The binder covered a patch of an actinomycete monooxygenase where a helical stretch runs beside a strand, mixing basic side chains with small hydrophobic surfaces. All structures and binding effects here were computed, and none should be taken as an experimental result.

Target sequence: MAEPETFRAVLHMEITPGTGQEFEETWRDIARTISEQPANLGQWLLRESGSEGSYYVMTDWADEASFREFELSAPHVENRKRLGRYRRAGSMATMRLIGRAGLEAA

Starting 68-residue minibinder: QNLPILNSPEFFREFGEADDRVLDLDRQIQALKKAGKPADDGELRRLEAALQAFKDTNPFFSKPGVAF

Structure prediction before any mutation:
């Protein structure tokens, strides 16, 4: 119990102007399929304040191996191609959640 | 080979081509499975090995932090 730290992937995406609503709807459809993965622990779509074409996608996983297996799978390749029609630029960072504060009620 | 510069036209084109190859192999595999081929079918095993080999050697799939 002491060491399984949530594995997190964070993507930054610049989306073609005028297509944000379609991108967001497509993301929601894809998120539903990703949620079917037992190792997926959560997903978030964030719109950067003050920048209408800049988004962040965060996904949490039980471990890196499960993320990598899904990331490289044919179903997710299809997901990436669906989102890719909106994407003008992007990058990904991976990390581990090593600390959290401020959530006493939960 | 090394990956093209991130977000360059070559990056998007080559990534799309690599993705297309993966999807093509997967479609062939799924078609054989839907046709009832057993797991030890020779053609099915050859296709699965080819897909895995492509993922292991193509830098869009084998290098960490690229596929997403």
């Amino acid at each position: 119990m002491a060491e399984p730290e949530t594995f997190r992937a964070v993507l930054h995406m610049e989306i073609t102007p005028g297509t944000g609503q379609e991108f967001e709807e497509t993301w929601r459809d894809i998120a539903r399929t990703i949620s079917e993965q037992p190792a997926n622990l959560g997903q978030w779509l964030l719109r950067e304040s003050g920048s209408e074409g800049s988004y962040y996608v965060m996904t949490d996983w039980a471990d890196e191996a499960s993320f990598r297996e899904f990331e490289l799978s044919a179903p997710h390749v299809e997901n990436r191609k669906r989102l890719g029609r909106y994407r003008r630029a992007g990058s990904m960072a991976t990390m581990r959640l090593i600390g959290r504060a401020g959530l006493e009620a939960a | 080979q090394n990956l093209p510069i991130l977000n360059s036209p070559e990056f998007f084109r080559e990534f799309g081509e690599a993705d297309d190859r993966v999807l093509d192999l997967d479609r062939q595999i799924q078609a054989l499975k839907k046709a009832g081929k057993p797991a030890d079918d020779g053609e099915l095993r050859r296709l699965e090995a080819a897909l895995q080999a492509f993922k292991d050697t193509n830098p869009f799939f084998s290098k960490p932090g690229v596929a997403f």

Each design added mutations to the template, meaning the best binder up to that point.

## Design 1: positions 22 and 66

Predicted binding under p.Val22Phe and p.Val66Ile was impaired. In the binder's first helix, Val22 had only grazed target Val77, whereas Phe22 lay against Ser73, Ala74 and Val77. Loop residue 66 stayed marginal. Binder Asn7 and Lys55 lost their hydrogen bonds to the target backbone, which may have outweighed new contacts from Leu6 and Phe12.

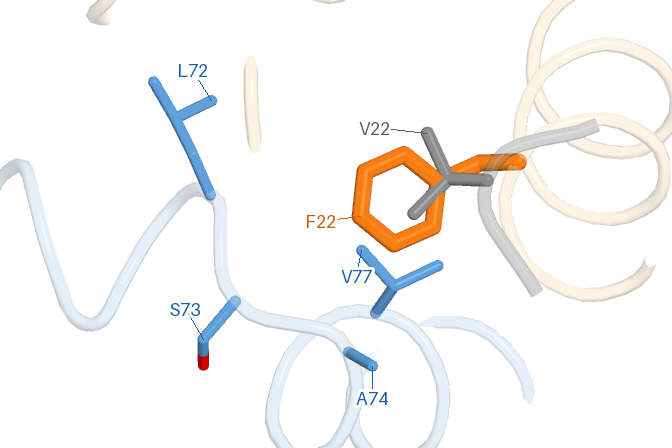
The p.Val22Phe site, with the old side chain gray, the new one orange, and target Leu72, Ser73, Ala74 and Val77 blue. In every panel, a dashed line is a polar contact in that particular model; the description keeps to bonds found in a majority of the models.

## Design 2: positions 7 and 12

As a result of p.Asn7Arg and p.Phe12Asp, predicted affinity decreased sharply. Binder loop residue Asn7 had touched target Ala89 and hydrogen-bonded to the Gly90 backbone, while Phe12, in the first helix, had rested on target Arg88. The variant could not be placed reliably, perhaps because both holds on the strand were disturbed.

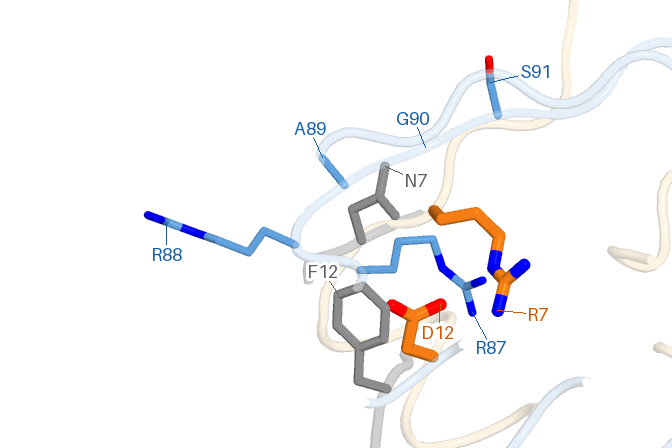
Mutations p.Asn7Arg and p.Phe12Asp beside target Arg87 through Ser91.

## Design 3: positions 6 and 55

The call for p.Leu6Phe and p.Lys55Ile was that predicted binding went down. Phe6 made firmer contact with target Ser91 than leucine had. In the second helix, Ile55 touched target Leu72 but could not replace lysine's hydrogen bond to that backbone, and binder Phe61 left target Val77. Either loss could have contributed.

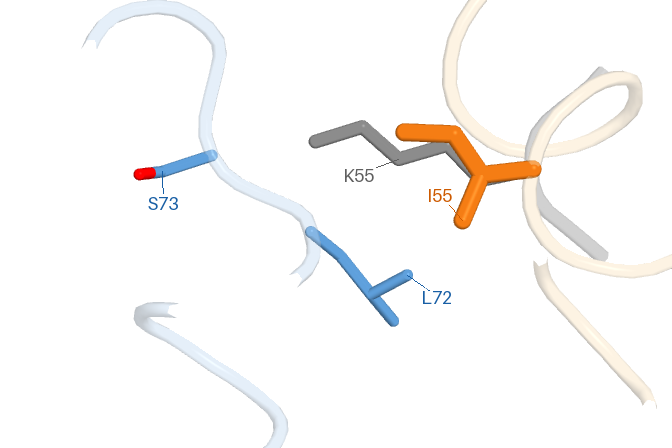
Mutation p.Lys55Ile near target Leu72 and Ser73.

## Design 4: position 22

Modelled binding under p.Val22Phe alone was impaired. The ring again covered target Ser73, Ala74 and Val77, and binder Leu3 and Leu6 gained strand contacts. However, the Asn7 and Lys55 hydrogen bonds disappeared again, and binder Leu23 lost target Ala74. This template seemed to accommodate the ring only at a cost elsewhere.

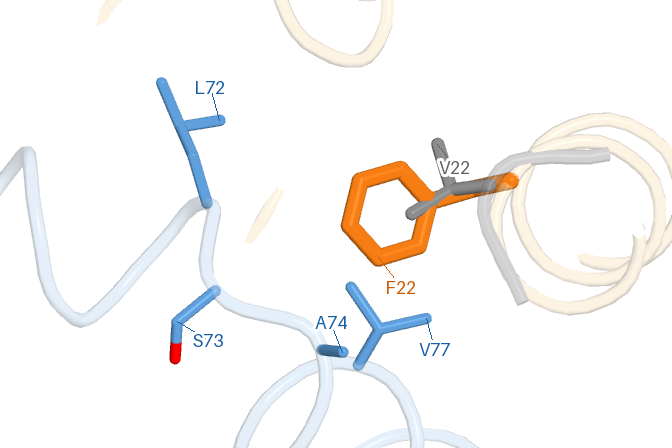
Mutation p.Val22Phe against target Leu72, Ser73, Ala74 and Val77.

## Design 5: position 65

With p.Gly65Asp, expected affinity fell steeply. Gly65, in the binder's C-terminal loop, had brushed target Arg68 and Met92, and the variant had no dependable binding pose. Glycine allows backbone shapes that aspartate disfavors, but there were no contacts to confirm that explanation.

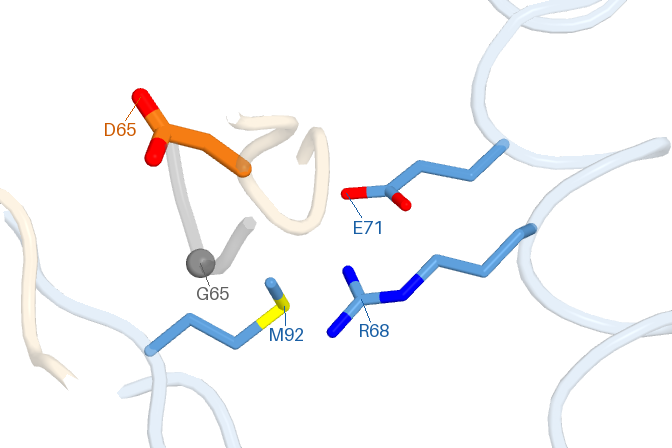
Mutation p.Gly65Asp laid onto the template's pose, near target Arg68, Glu71 and Met92.

## Design 6: positions 7 and 19

For p.Asn7Asp and p.Asp19Met, the prediction was that binding went far down. Asp19, in the first helix, had formed a salt bridge with target Arg80 and touched Val77 and Lys81. Methionine cannot supply that charge pairing, but with Asn7 also changed and no trustworthy pose, the blame could not be divided.

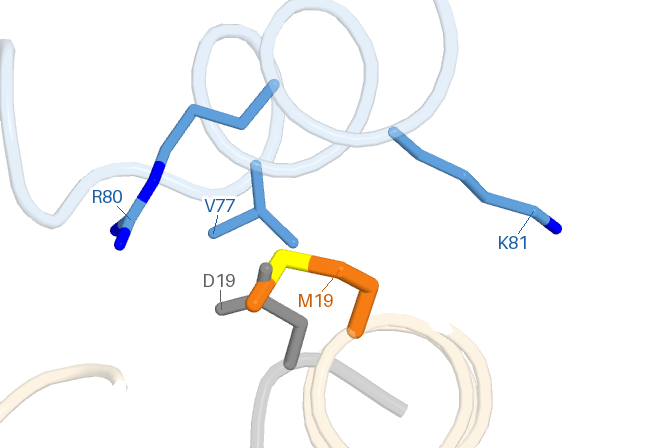
Mutation p.Asp19Met with target Val77, Arg80 and Lys81.

## Design 7: positions 5 and 16

Predicted binding under p.Ile5Pro and p.Gly16Asp was improved. Gly16, in the first helix, had offered target Lys81 a backbone hydrogen bond. Asp16 formed a salt bridge instead, joining binder Asp20 around that lysine. This was the more visible explanation, although position 5, with no stable target contact before or after, might have helped by stiffening its loop. Both mutations entered the template.

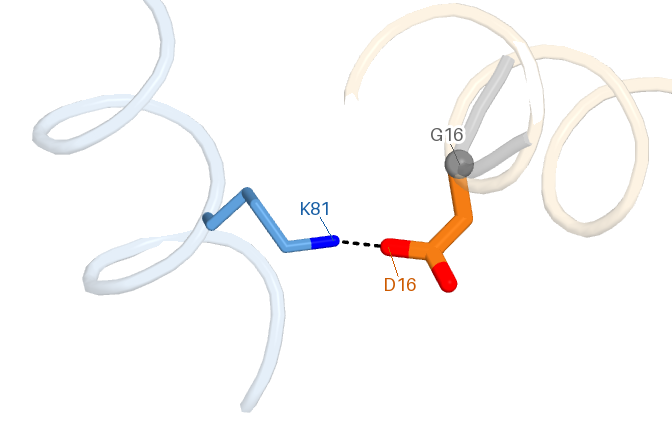
Mutation p.Gly16Asp beside target Lys81.

## Design 8: positions 12 and 26

As a result of p.Phe12Leu and p.Asp26Tyr, computed affinity decreased. Phe12 had lain against target Arg87 and Arg88, which leucine hardly reached. Tyr26 simply kept aspartate's contact with target Ala74. Aromatic rings sit well against arginine, so losing the ring was the likelier cause.

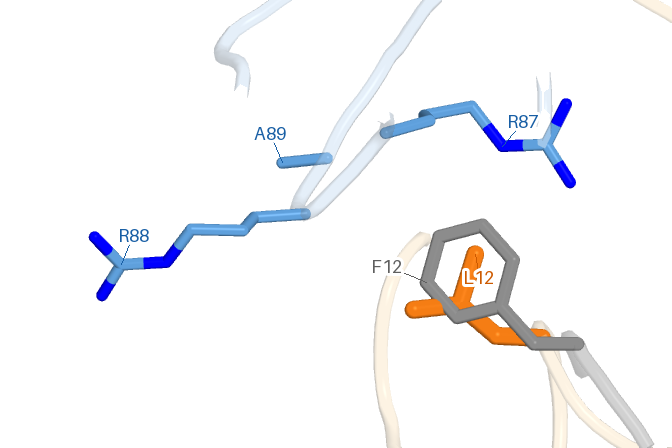
Mutation p.Phe12Leu near target Arg87, Arg88 and Ala89.

## Design 9: positions 7 and 20

The call for p.Asn7Phe and p.Asp20Glu was a large drop in predicted binding. Glu20 kept the salt bridge to target Lys81. Phe7 touched target Gly90 and Ser91 but gave up asparagine's hydrogen bond, and binder Phe12 shifted from target Arg88 to Gly90. That suggested trouble along the strand.

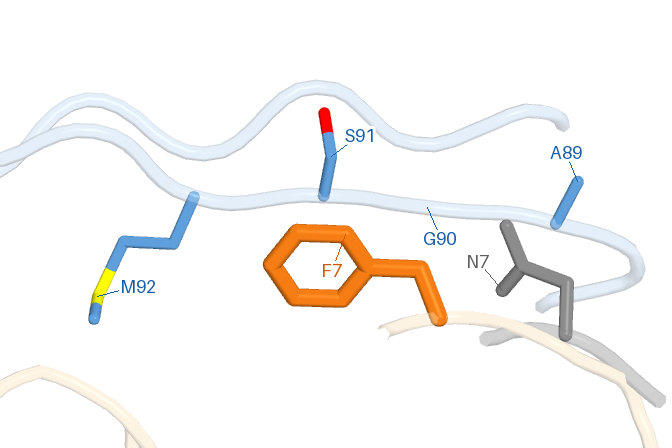
Mutation p.Asn7Phe along target Ala89 through Met92.

## Design 10: positions 12 and 20

Modelled binding under p.Phe12His and p.Asp20Pro was severely impaired, and no reliable complex emerged. Proline removed a charge partner of target Lys81 and probably strained the first helix, while the smaller, more polar histidine may have covered target Arg87 and Arg88 poorly.

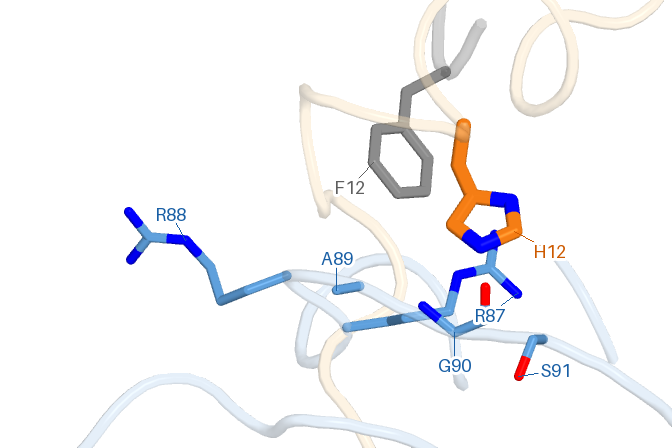
Mutation p.Phe12His laid onto the template's pose, beside target Arg87 through Ser91.

## Design 11: positions 20 and 67

With p.Asp20Tyr and p.Ala67Trp, predicted affinity decreased. Near the binder's C-terminus, Trp67 reached target Glu71, Arg80 and Met92, where alanine had made only glancing contacts. Tyr20 touched target Lys81 without the former salt bridge. The added bulk apparently did not make up for the missing charge.

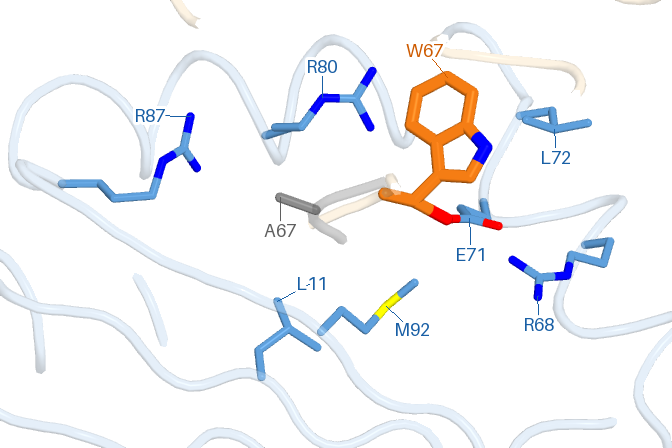
Mutation p.Ala67Trp among target residues including Glu71, Arg80 and Met92.

## Design 12: position 15

For p.Phe15Leu, predicted binding was up. Both side chains leaned from the first helix onto target Arg80, so the gains appeared elsewhere. Binder Phe12 reached target Ala89, Pro64 met target Arg68, and the Gly65 backbone hydrogen-bonded to target Glu71. The smaller residue may have let these parts settle closer, and it joined the template.

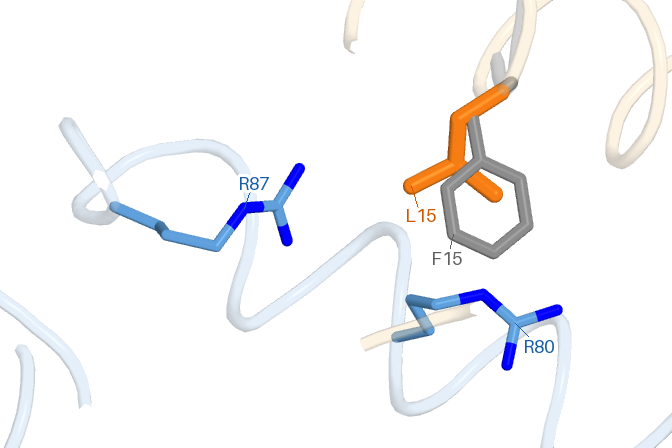
Mutation p.Phe15Leu with target Arg80 and Arg87.

## Design 13: positions 22 and 65

Computed binding under p.Val22Phe and p.Gly65Asp was improved. Phe22 spread over target Leu72, Ser73, Ala74 and Val77. Asp65 traded glycine's backbone hydrogen bond to target Glu71 for a salt bridge to Arg68 and a hydrogen bond to Thr94. The binder lost the Lys55 hydrogen bond and the Pro64 contact, but this time Asn7 kept its bond.

Each mutation alone had hurt the starting design. They may have needed each other or the intervening mutations, which these designs could not distinguish. Both were carried forward.

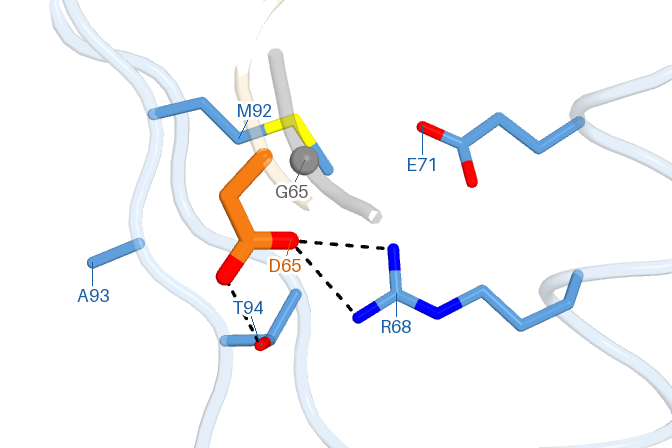
Mutation p.Gly65Asp near target Arg68, Glu71 and Met92 through Thr94.

## Design 14: positions 2 and 68

As a result of p.Asn2Ala and p.Phe68Ala, expected affinity decreased. Position 2 had no lasting target contact either way. The terminal Phe68 had nestled among target Leu11, Arg87, Gly90 and Ser91. Alanine kept the backbone hydrogen bond to Arg87 and touched Met92, but the loss of the ring's packing probably mattered more.

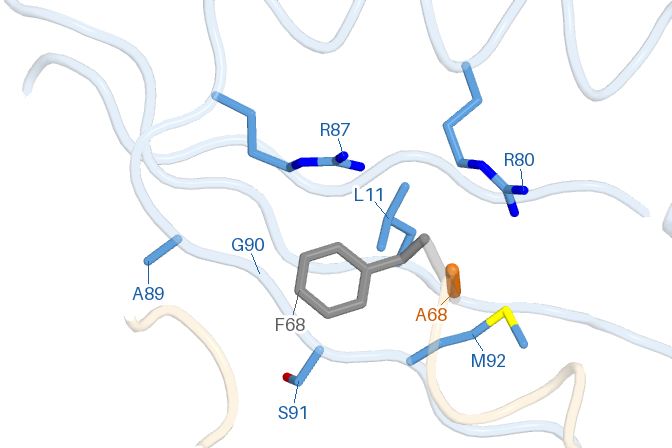
Mutation p.Phe68Ala among target residues including Leu11, Arg87, Gly90 and Ser91.

## Design 15: positions 16 and 65

The call for p.Asp16Glu and p.Asp65Glu was that modelled binding went down. The salt bridges to target Lys81 and Arg68 survived, as did the hydrogen bond to Thr94. However, binder Ala67 left target Arg80, and Phe68 lost its hydrogen bond to target Arg87. The longer acid at 65 may have displaced the tail.

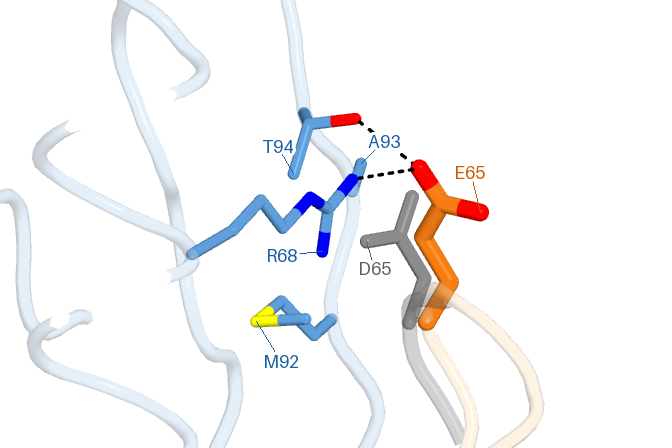
Mutation p.Asp65Glu with target Arg68 and Met92 through Thr94.

## Design 16: positions 6 and 16

Predicted binding under p.Leu6Pro and p.Asp16Glu was roughly preserved, and the template stayed unchanged. Pro6 gave up faint contacts with target Gly90 and Ser91, Glu16 still paired with target Lys81, and binder Asp65 came near the like-charged target Glu71. The apparent tolerance of Glu16 pointed to Glu65 as the problem in design 15.

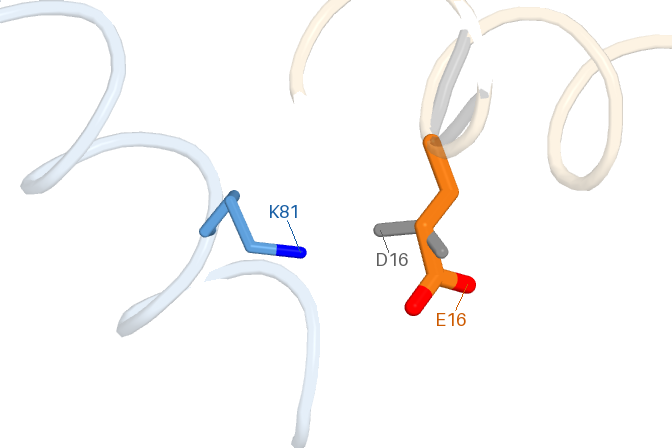
Mutation p.Asp16Glu beside target Lys81.

## The resulting binder

Design 13 was the best overall, carrying p.Ile5Pro, p.Phe15Leu, p.Gly16Asp, p.Val22Phe and p.Gly65Asp. Its predicted binding was far better than the starting design's, with a confidently modelled interface.

Final sequence: QNLPPLNSPEFFRELDEADDRFLDLDRQIQALKKAGKPADDGELRRLEAALQAFKDTNPFFSKPDVAF

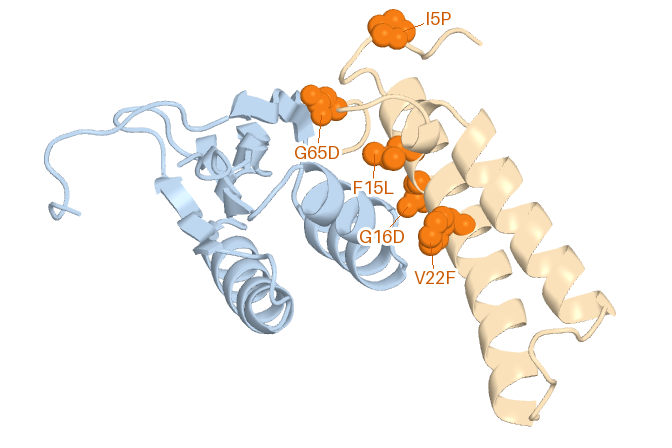
The final complex, with the target pale blue, the binder pale orange and side chains changed from the start as orange spheres.

The predictions favored a helix with acids at binder positions 16, 19 and 20 facing target Arg80 and Lys81, and leucine over phenylalanine at 15. Along the target strand, they favored a hydrogen-bonding Asn7 and phenylalanines at 12 and 68. Phe22, covering target Ala74 and Val77 alongside Leu23, and a short acid at 65, between target Arg68 and Thr94, were favored only when added together to the later template.

The changes to avoid were replacing Asn7, shrinking the rings at 12 or 68, removing the helix's acids, putting proline within that helix and lengthening Asp65. These were all tried alongside another mutation, so their individual costs remained inferences.